# A nanobody against UPF0248 protein B6F84_01540

The surface covered by this nanobody was made largely of β-strands and their connecting loops, with hydrophobic side chains lying among charged ones. It belonged to the UPF0248 protein B6F84_01540 from Thermoprotei.

Target sequence: MKIKEAINMIIWKYKDRKEDFQLVIRDRFVNEVEIPFKDIQRVDNNYIYLYNETIIPLHRVLRIKKGNITIWRRYST

Starting nanobody: QVQLQESGGGLVQPGGSLRLSCAASGSISGFFAVGWYRQAPGKQREQVATIYGPSAIYYADSVKGRFTISRDNAKNTVYLQMNSLKPEDTAVYYCNARKPGDGGGDYESWGQGTQVTVSS

A model of the two together, with the target as the first chain:
């Protein structure tokens, strides 16, 4: 499953339970940042859009967590 | 290209407060991260506080509970409210903003810094 499809599945299929899910992204300074799915407004082919107008490139997503359990991870080459 | 200018630094006694402002020359909408860093003489620059999202805000352990970062997109300004200041907070404070780059890196902007001195 591609990352855009995984994000959209959580946004729409699990919208009553978004608080259970976190997006993990790469950051140069703190290494990894966890973004709660409740912060995500929408996603397109290239970007994730947050409600505070932050834009995150899709390729920066390392994994998606439900609680402490990884449910999606970027396929390493 | 966004240019950043810090203001609000100065000399303050221990226990005092300062509010730093970071004015951007353009829109800060669409930026991945906006935040504050500091560097004391002889030390490495350290991250103080960064906004990544509405609920995703980083604070260094040394400032938690005393400093509050906020972002006003309509004014293209980032603020750092510093309360209960300590001599250890003495540093040059830099504003930083990072926008996603097309090549997998960030387009990054730094301000020139504003001095904060906490001394009795």
């Amino acid at each position: 499953m591609k990352i855009k499809e995984a994000i959209n599945m959580i946004i729409w299929k699990y919208k009553d339970r978004k608080e259970d899910f976190q997006l993990v992204i790469r950051d140069r300074f703190v290494n990894e940042v966890e973004i709660p799915f409740k912060d995500i407004q929408r996603v397109d082919n290239n970007y994730i859009y947050l409600y505070n107008e932050t834009i995150i490139p899709l390729h920066r997503v390392l994994r998606i967590k439900k609680g402490n359990i990884t449910i999606w991870r970027r396929y390493s080459t | 290209q966004v240019q950043l200018q810090e203001s609000g630094g100065g000399l303050v006694q221990p226990g005092g407060s300062l509010r730093l402002s970071c004015a951007a020359s353009g829109s800060i909408s669409g930026f991945f991260a906006v935040g504050w860093y500091r560097q004391a003489p002889g030390k490495q620059r350290e991250q103080v506080a960064t906004i990544y999202g509405p609920s995703a805000i980083y604070y260094a352990d040394s400032v938690k509970g005393r400093f509050t970062i906020s972002r006003d997109n309509a004014k293209n300004t980032v603020y750092l409210q510093m309360n209960s200041l300590k001599p250890e907070d003495t540093a040059v404070y830099y504003c930083n903003a990072r926008k996603p780059g097309d090549g997998g890196g960030d387009y990054e902007s730094w301000g020139q810094g504003t001095q904060v001195t906490v001394s009795s």

All structures and changes in binding were predicted by computer, and none was measured at the bench. Numbering is sequential along each chain, rather than by an antibody scheme.

At the start, CDR1 lay against the target's Glu53, Ile25 and Ile56, while CDR2 spanned the surface from Asp27 and Val30 across to Asp39 and Asn52. CDR3 met the target's Asp27, Arg28, Phe29, Pro57 and Arg60. Each design was made by editing the incumbent, the best nanobody up to that point.

## CDR2 and the CDR3 contacts

The first design paired Gly53Tyr in CDR2 with Pro100His in CDR3, and computed binding went down sharply. Gly53 had sat close to the target's Asp39, Leu50 and Asn52, and Pro100 had rested on target Pro57. The variant could not be placed reliably, so crowding by the tyrosine was only a guess.

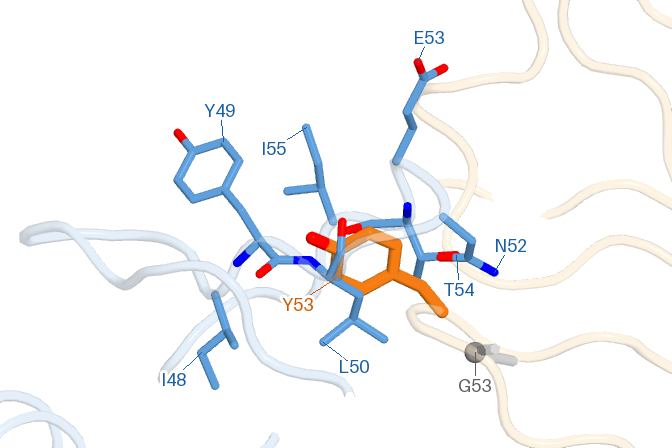
Gly53Tyr laid onto the earlier pose near target Leu50, Asn52 and Thr54, with the old side chain gray, the new one orange and target residues blue. These views use one predicted model apiece and draw its polar contacts as dashes; the description keeps to bonds found in a majority of the models.

With Asp106Glu in CDR3, computed binding went up. The aspartate had formed a salt bridge with target Arg60, whereas the glutamate paired with both Arg60 and Arg28, probably thanks to the reach of its extra methylene. This design became the incumbent.

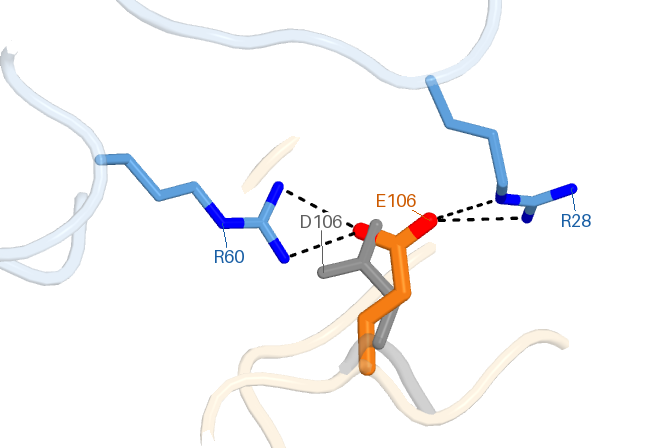
Asp106Glu with target Arg28 and Arg60.

Ala56Leu in CDR2 sent computed binding far down. The alanine had grazed the target's Val33, Glu34, Ile35 and Asp39. Leucine settled against Val33, but binder Ser55 left target Pro36, and binder Tyr52 lost a backbone hydrogen bond to target Thr54. In this setting, the loop apparently shifted to fit the larger side chain.

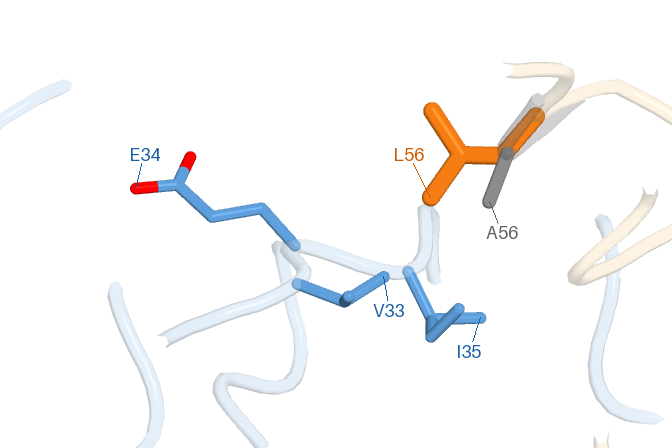
Ala56Leu beside target Val33, Glu34 and Ile35.

Gly30Asn in CDR1 came with Gly53Tyr and Tyr58Ile in CDR2, and computed binding fell steeply. Gly30 had shared a main-chain hydrogen bond with target Glu53, and Tyr58 had covered target Val30. No dependable pose emerged. That had now happened with both designs containing Gly53Tyr, which cast suspicion on it without isolating it.

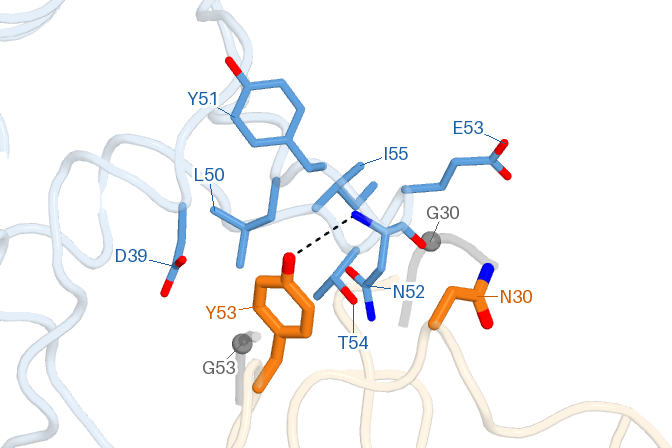
Gly53Tyr and Gly30Asn near target Asp39 and the stretch from Leu50 to Ile55.

## The target surface around Tyr47 and Pro57

Pro100Trp and Gly101Ile in CDR3 left computed binding essentially unchanged. Proline had contacted the target's Tyr47 and Pro57; the indole spread over Ile56, Pro57 and Arg60, while the isoleucine only brushed Tyr47. CDR1 meanwhile traded contacts with target Glu53 for backbone hydrogen bonds to Asn52 and Thr54. Gains and losses may have cancelled, and the incumbent stayed.

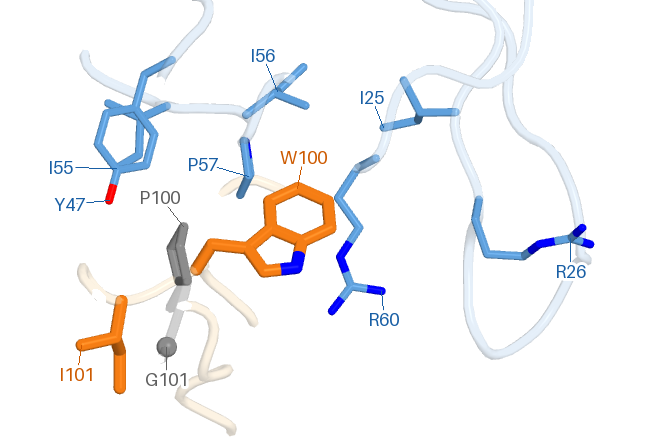
Pro100Trp and Gly101Ile with target Tyr47, Ile56, Pro57 and Arg60.

When Ala56Tyr in CDR2 was combined with Glu106Gln in CDR3, computed binding went down a long way. The tyrosine leaned on target Val33, which alanine had only skimmed. The neutral glutamine kept a hydrogen bond to target Arg60 in place of salt bridges to Arg28 and Arg60. Either the added bulk or the lost charge could have been responsible.

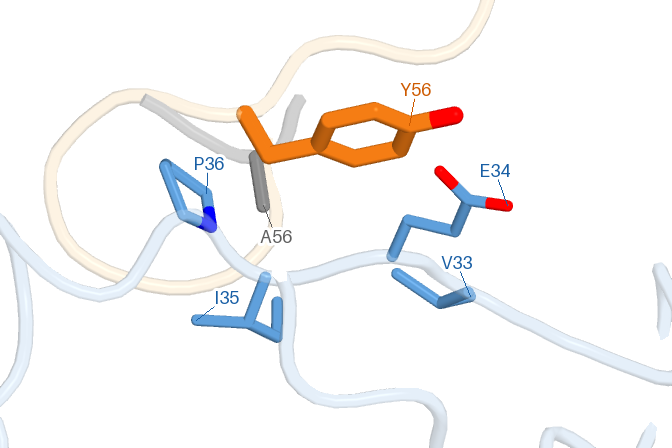
Ala56Tyr along the target strand from Val33 to Pro36.

The next design combined Ala56Leu in CDR2 with Pro100Trp and Asp102Phe in CDR3, and computed binding rose. Asp102 had made no lasting contact, but phenylalanine lay against the target's Tyr47, Tyr49 and Ile55, a patch well suited to an aromatic ring. Trp100 covered target Ile55, Ile56, Pro57 and Arg60, Leu56 made only glancing contacts, and CDR1 gained backbone hydrogen bonds to target Asn52 and Thr54.

Phe102 was a plausible source of the gain, since the leucine had hurt alone and the earlier tryptophan design had been neutral, but the edits may have depended on one another. All three passed into the new incumbent.

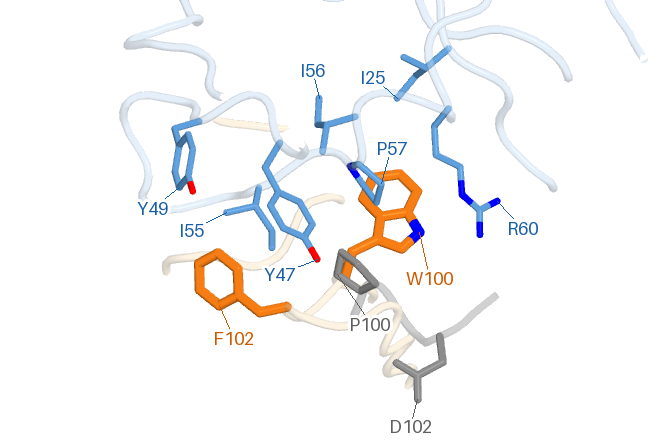
Pro100Trp and Asp102Phe with target Tyr47, Tyr49, Ile55, Ile56, Pro57 and Arg60.

## CDR1 and the target turn at Asn52

Ser29Asn in CDR1 made no appreciable difference to computed binding. Both side chains merely skirted the target's Asn52 and Glu53, as expected of a position at the rim, and the serine was kept.

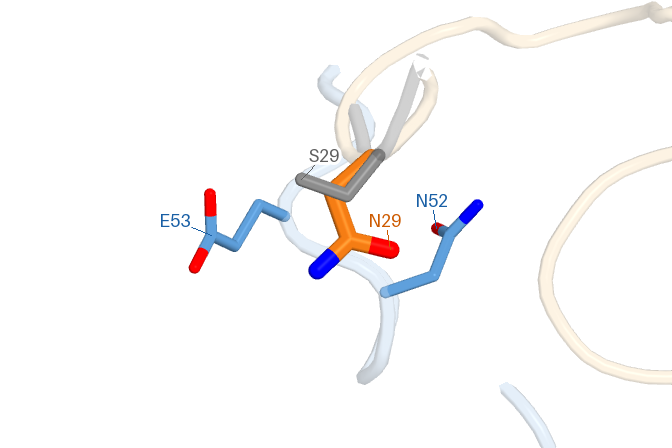
Ser29Asn next to target Asn52 and Glu53.

Gly30Ala, Pro54Arg and Gly103Leu, one in each CDR, drove computed binding steeply down. Gly30 had made backbone hydrogen bonds to target Asn52 and Thr54, and Gly103 to target Tyr47; their replacements kept none of these. Arginine held most of the proline's contacts but lost target Leu50. Glycine and proline strongly influence backbone geometry, so any of these edits might have distorted a loop.

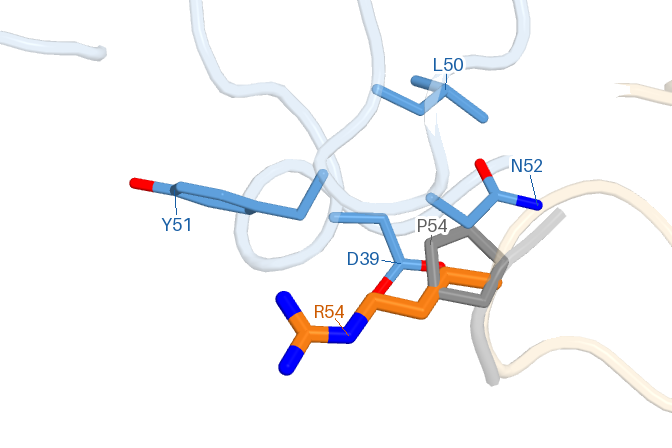
Pro54Arg among target Asp39, Leu50, Tyr51 and Asn52.

After Phe31Leu in CDR1 with Trp100His and Gly101Asp in CDR3, computed binding went down. Position 31 still made backbone hydrogen bonds, and position 101 remained marginal. Histidine covered target Ile55, Ile56 and Pro57 but, unlike tryptophan, missed Arg60, which also lost its salt bridge to binder Glu106. The smaller ring was a reasonable suspect, though it was not tested alone.

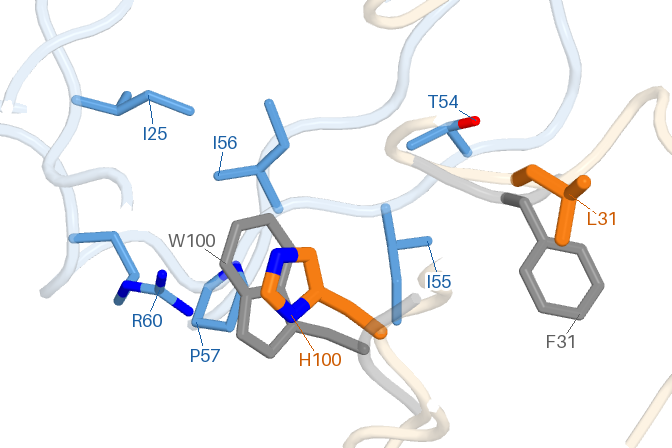
Trp100His and Phe31Leu with target Ile25, Thr54 to Pro57, and Arg60.

Gly30Arg in CDR1 and Tyr52Phe in CDR2 together took computed binding up. The arginine formed a salt bridge with target Glu53 and kept the backbone hydrogen bond to Thr54. Phenylalanine gave up the tyrosine's hydrogen bond to target Asp27 but stayed against Asp27 and Val33 and added Val30, which the binder's framework Gln47 now touched too. Charge pairing, a better hydrophobic fit or both could have helped. This design became the incumbent.

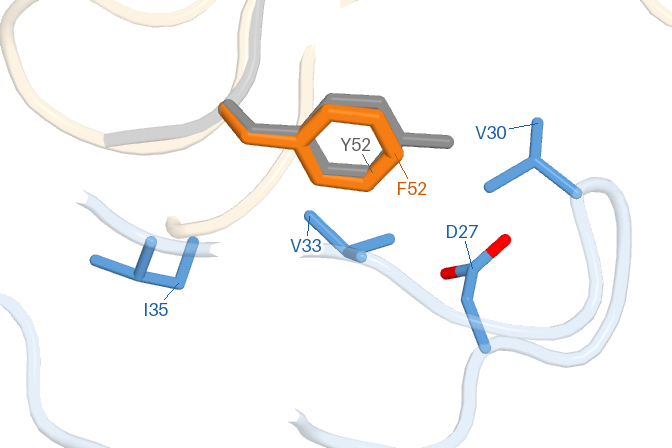
Tyr52Phe with target Asp27, Val30, Val33 and Ile35.

## The aromatic side chains across the strands

Phe32Leu, Ser55Gly and Phe102Leu, spread over the three CDRs, brought computed binding down heavily. Phe32 had nestled among the target's Ile25, Ile35, Thr54 and Ile56, and leucine reached only Thr54. Glycine lost the serine's hydrogen bonds to target Lys38 and Asp39. Leu102 let go of target Tyr47 and Tyr49 and scarcely reached Ile55. Leucine seemed a poor substitute for a broad ring, although the three losses could not be weighed separately.

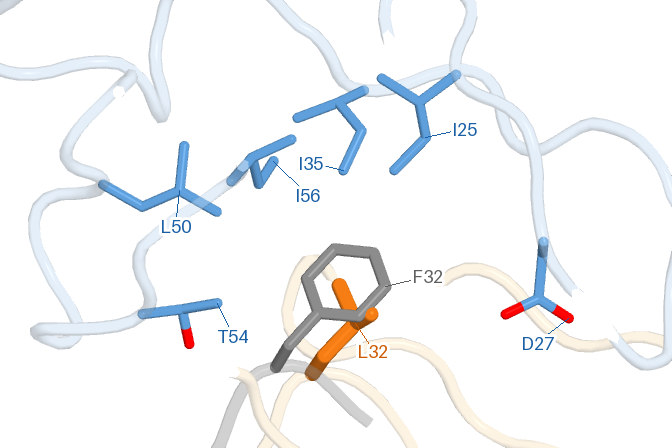
Phe32Leu among target Ile25, Ile35, Thr54 and Ile56.

With Tyr58Phe in CDR2 and Gly101Phe in CDR3, computed binding held level. Either ring at position 58 rested on target Val30, suggesting that the hydroxyl mattered little. Phe101, like the glycine, hardly engaged target Tyr47 and Ile55. Neither edit was kept.

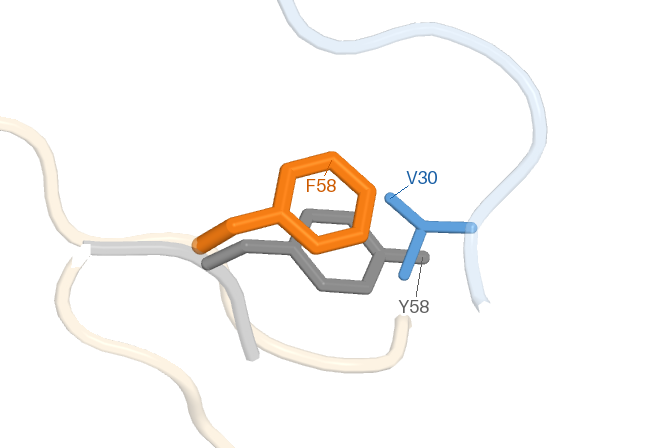
Tyr58Phe beside target Val30.

Phe52Tyr and Leu56Pro, both in CDR2, produced a large drop in computed binding. The tyrosine regained its hydrogen bond to target Asp27, but both it and binder Gln47 lost contact with target Val30. Proline lay against target Ile35 and Pro36, just as leucine did in the incumbent. These modest changes did not readily explain so large a fall; proline may have strained the backbone.

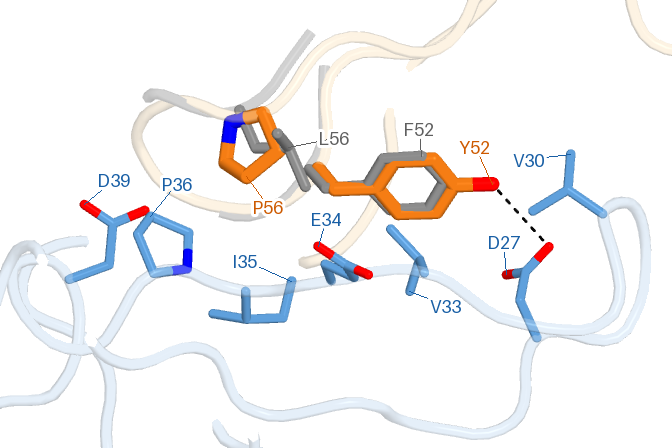
Phe52Tyr and Leu56Pro with target Asp27, Val30, Val33, Ile35 and Pro36.

Phe31Tyr in CDR1 plus Gly101Phe in CDR3 left computed binding about where it was. Position 31 kept its backbone hydrogen bond to target Asn52, and the ring at 101 again found little to hold. Neither side chain appeared to contribute much, and the incumbent stood.

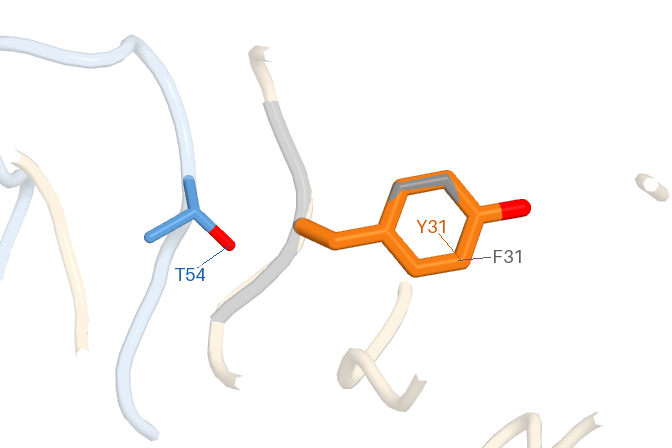
Phe31Tyr near target Thr54.

## CDR2 between the target's Val30 and Asn52

Phe52Asn was tried alone, and computed binding went down sharply. The ring had lain across the target's Asp27, Val30 and Val33. Asparagine still touched Val30 and formed hydrogen bonds with the target backbone at Val30, Glu32 and Glu34, but the nanobody sat in a different pose. The new polar bonds apparently could not replace the ring's fit.

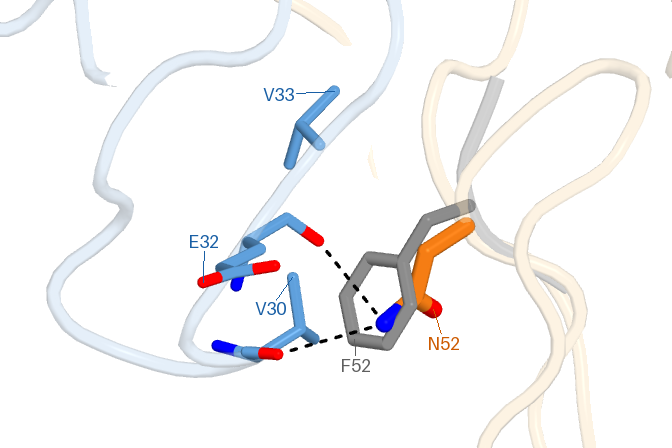
Phe52Asn with target Val30, Glu32 and Val33, the old binder laid onto the new pose.

Arg30Asn in CDR1 with Gly53Asp in CDR2 lowered computed binding greatly. The salt bridge to target Glu53 disappeared, along with CDR1's backbone hydrogen bonds to target Asn52 and Thr54. Asp53, like the glycine, made only faint contact with target Leu50 and Asn52. Removing a positive charge and adding a negative one near an acidic part of the target may have loosened this edge.

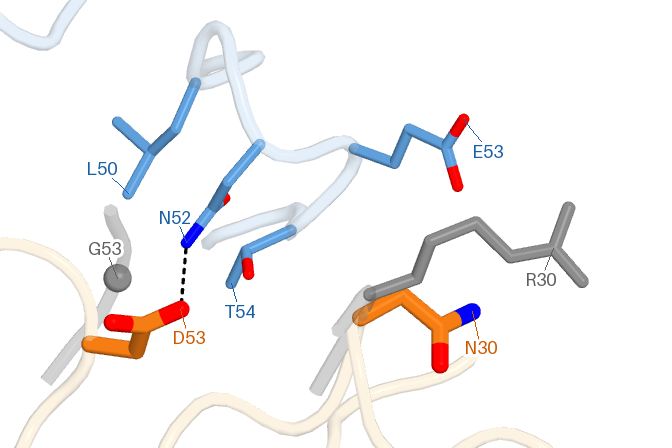
Arg30Asn and Gly53Asp with target Leu50, Asn52, Glu53 and Thr54.

With Phe52Val in CDR2, computed binding went down. Valine lost the ring's contacts with target Asp27 and Val30 and only grazed Val33 and Ile35, while binder Phe32 stopped packing against target Ile35 and Thr54. The penalty was milder than for asparagine, suggesting that the site rewarded both hydrophobicity and size.

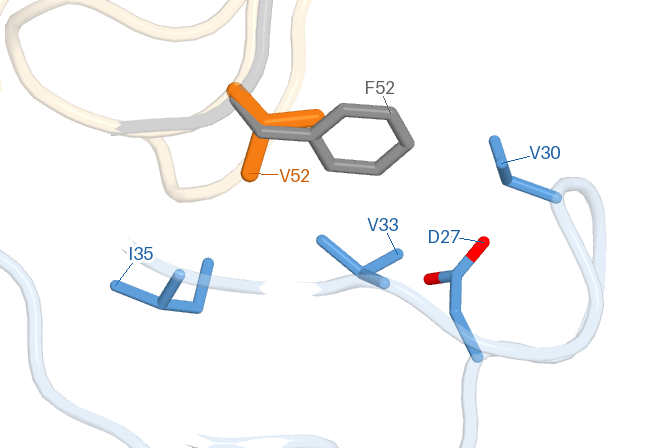
Phe52Val with target Asp27, Val30, Val33 and Ile35.

## The whole interface

The best design was the incumbent established by Gly30Arg and Tyr52Phe, which also carried Ala56Leu, Pro100Trp, Asp102Phe and Asp106Glu. Its computed binding was far above that of the starting nanobody, and its interface was predicted with confidence.

Final nanobody: QVQLQESGGGLVQPGGSLRLSCAASGSISRFFAVGWYRQAPGKQREQVATIFGPSLIYYADSVKGRFTISRDNAKNTVYLQMNSLKPEDTAVYYCNARKWGFGGGEYESWGQGTQVTVSS

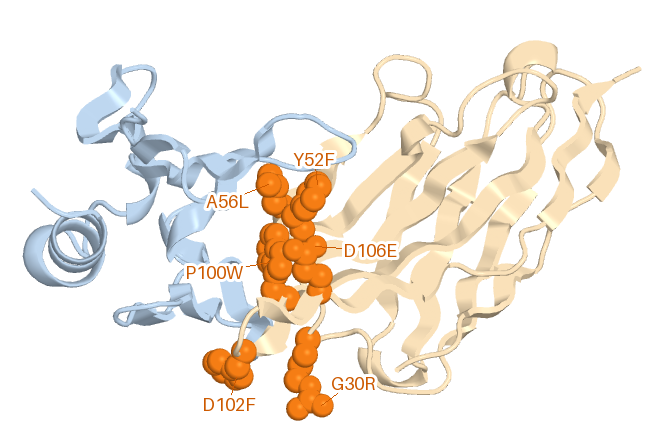
The final complex, with the target pale blue, the binder pale orange and side chains that differ from the start as orange spheres.

The predictions favored broad aromatic side chains over the target's hydrophobic patches. Binder Phe52, against target Val30 and Val33, had the most direct support, since both single replacements lowered computed binding. Evidence for the other rings came from combined edits: Phe32 on target Ile25, Ile35 and Ile56, Trp100 across target Ile55 to Pro57, and Phe102 on target Tyr47 and Tyr49.

Around those rings, the predictions favored complementary charges, with binder Arg30 facing target Glu53 and binder Glu106 facing target Arg60. The binder's unedited Arg98 and Glu108 paired with target Asp27 and Arg28, respectively. Hydrogen bonds completed the site, from CDR1 to target Asn52 and Thr54 and from binder Ser55 to target Lys38 and Asp39.

The modelled binder gained nothing evident from conservative edits at 29, 31 and 58 or from bulk at 101, and leucine at 56 was accepted only alongside the CDR3 aromatics. The predictions argued against shrinking the contact rings or neutralizing the salt bridges. Less directly, because these edits never came alone, they also argued against replacing Gly53, Pro54, Ser55 or Gly103 in the binder, or putting proline at position 56.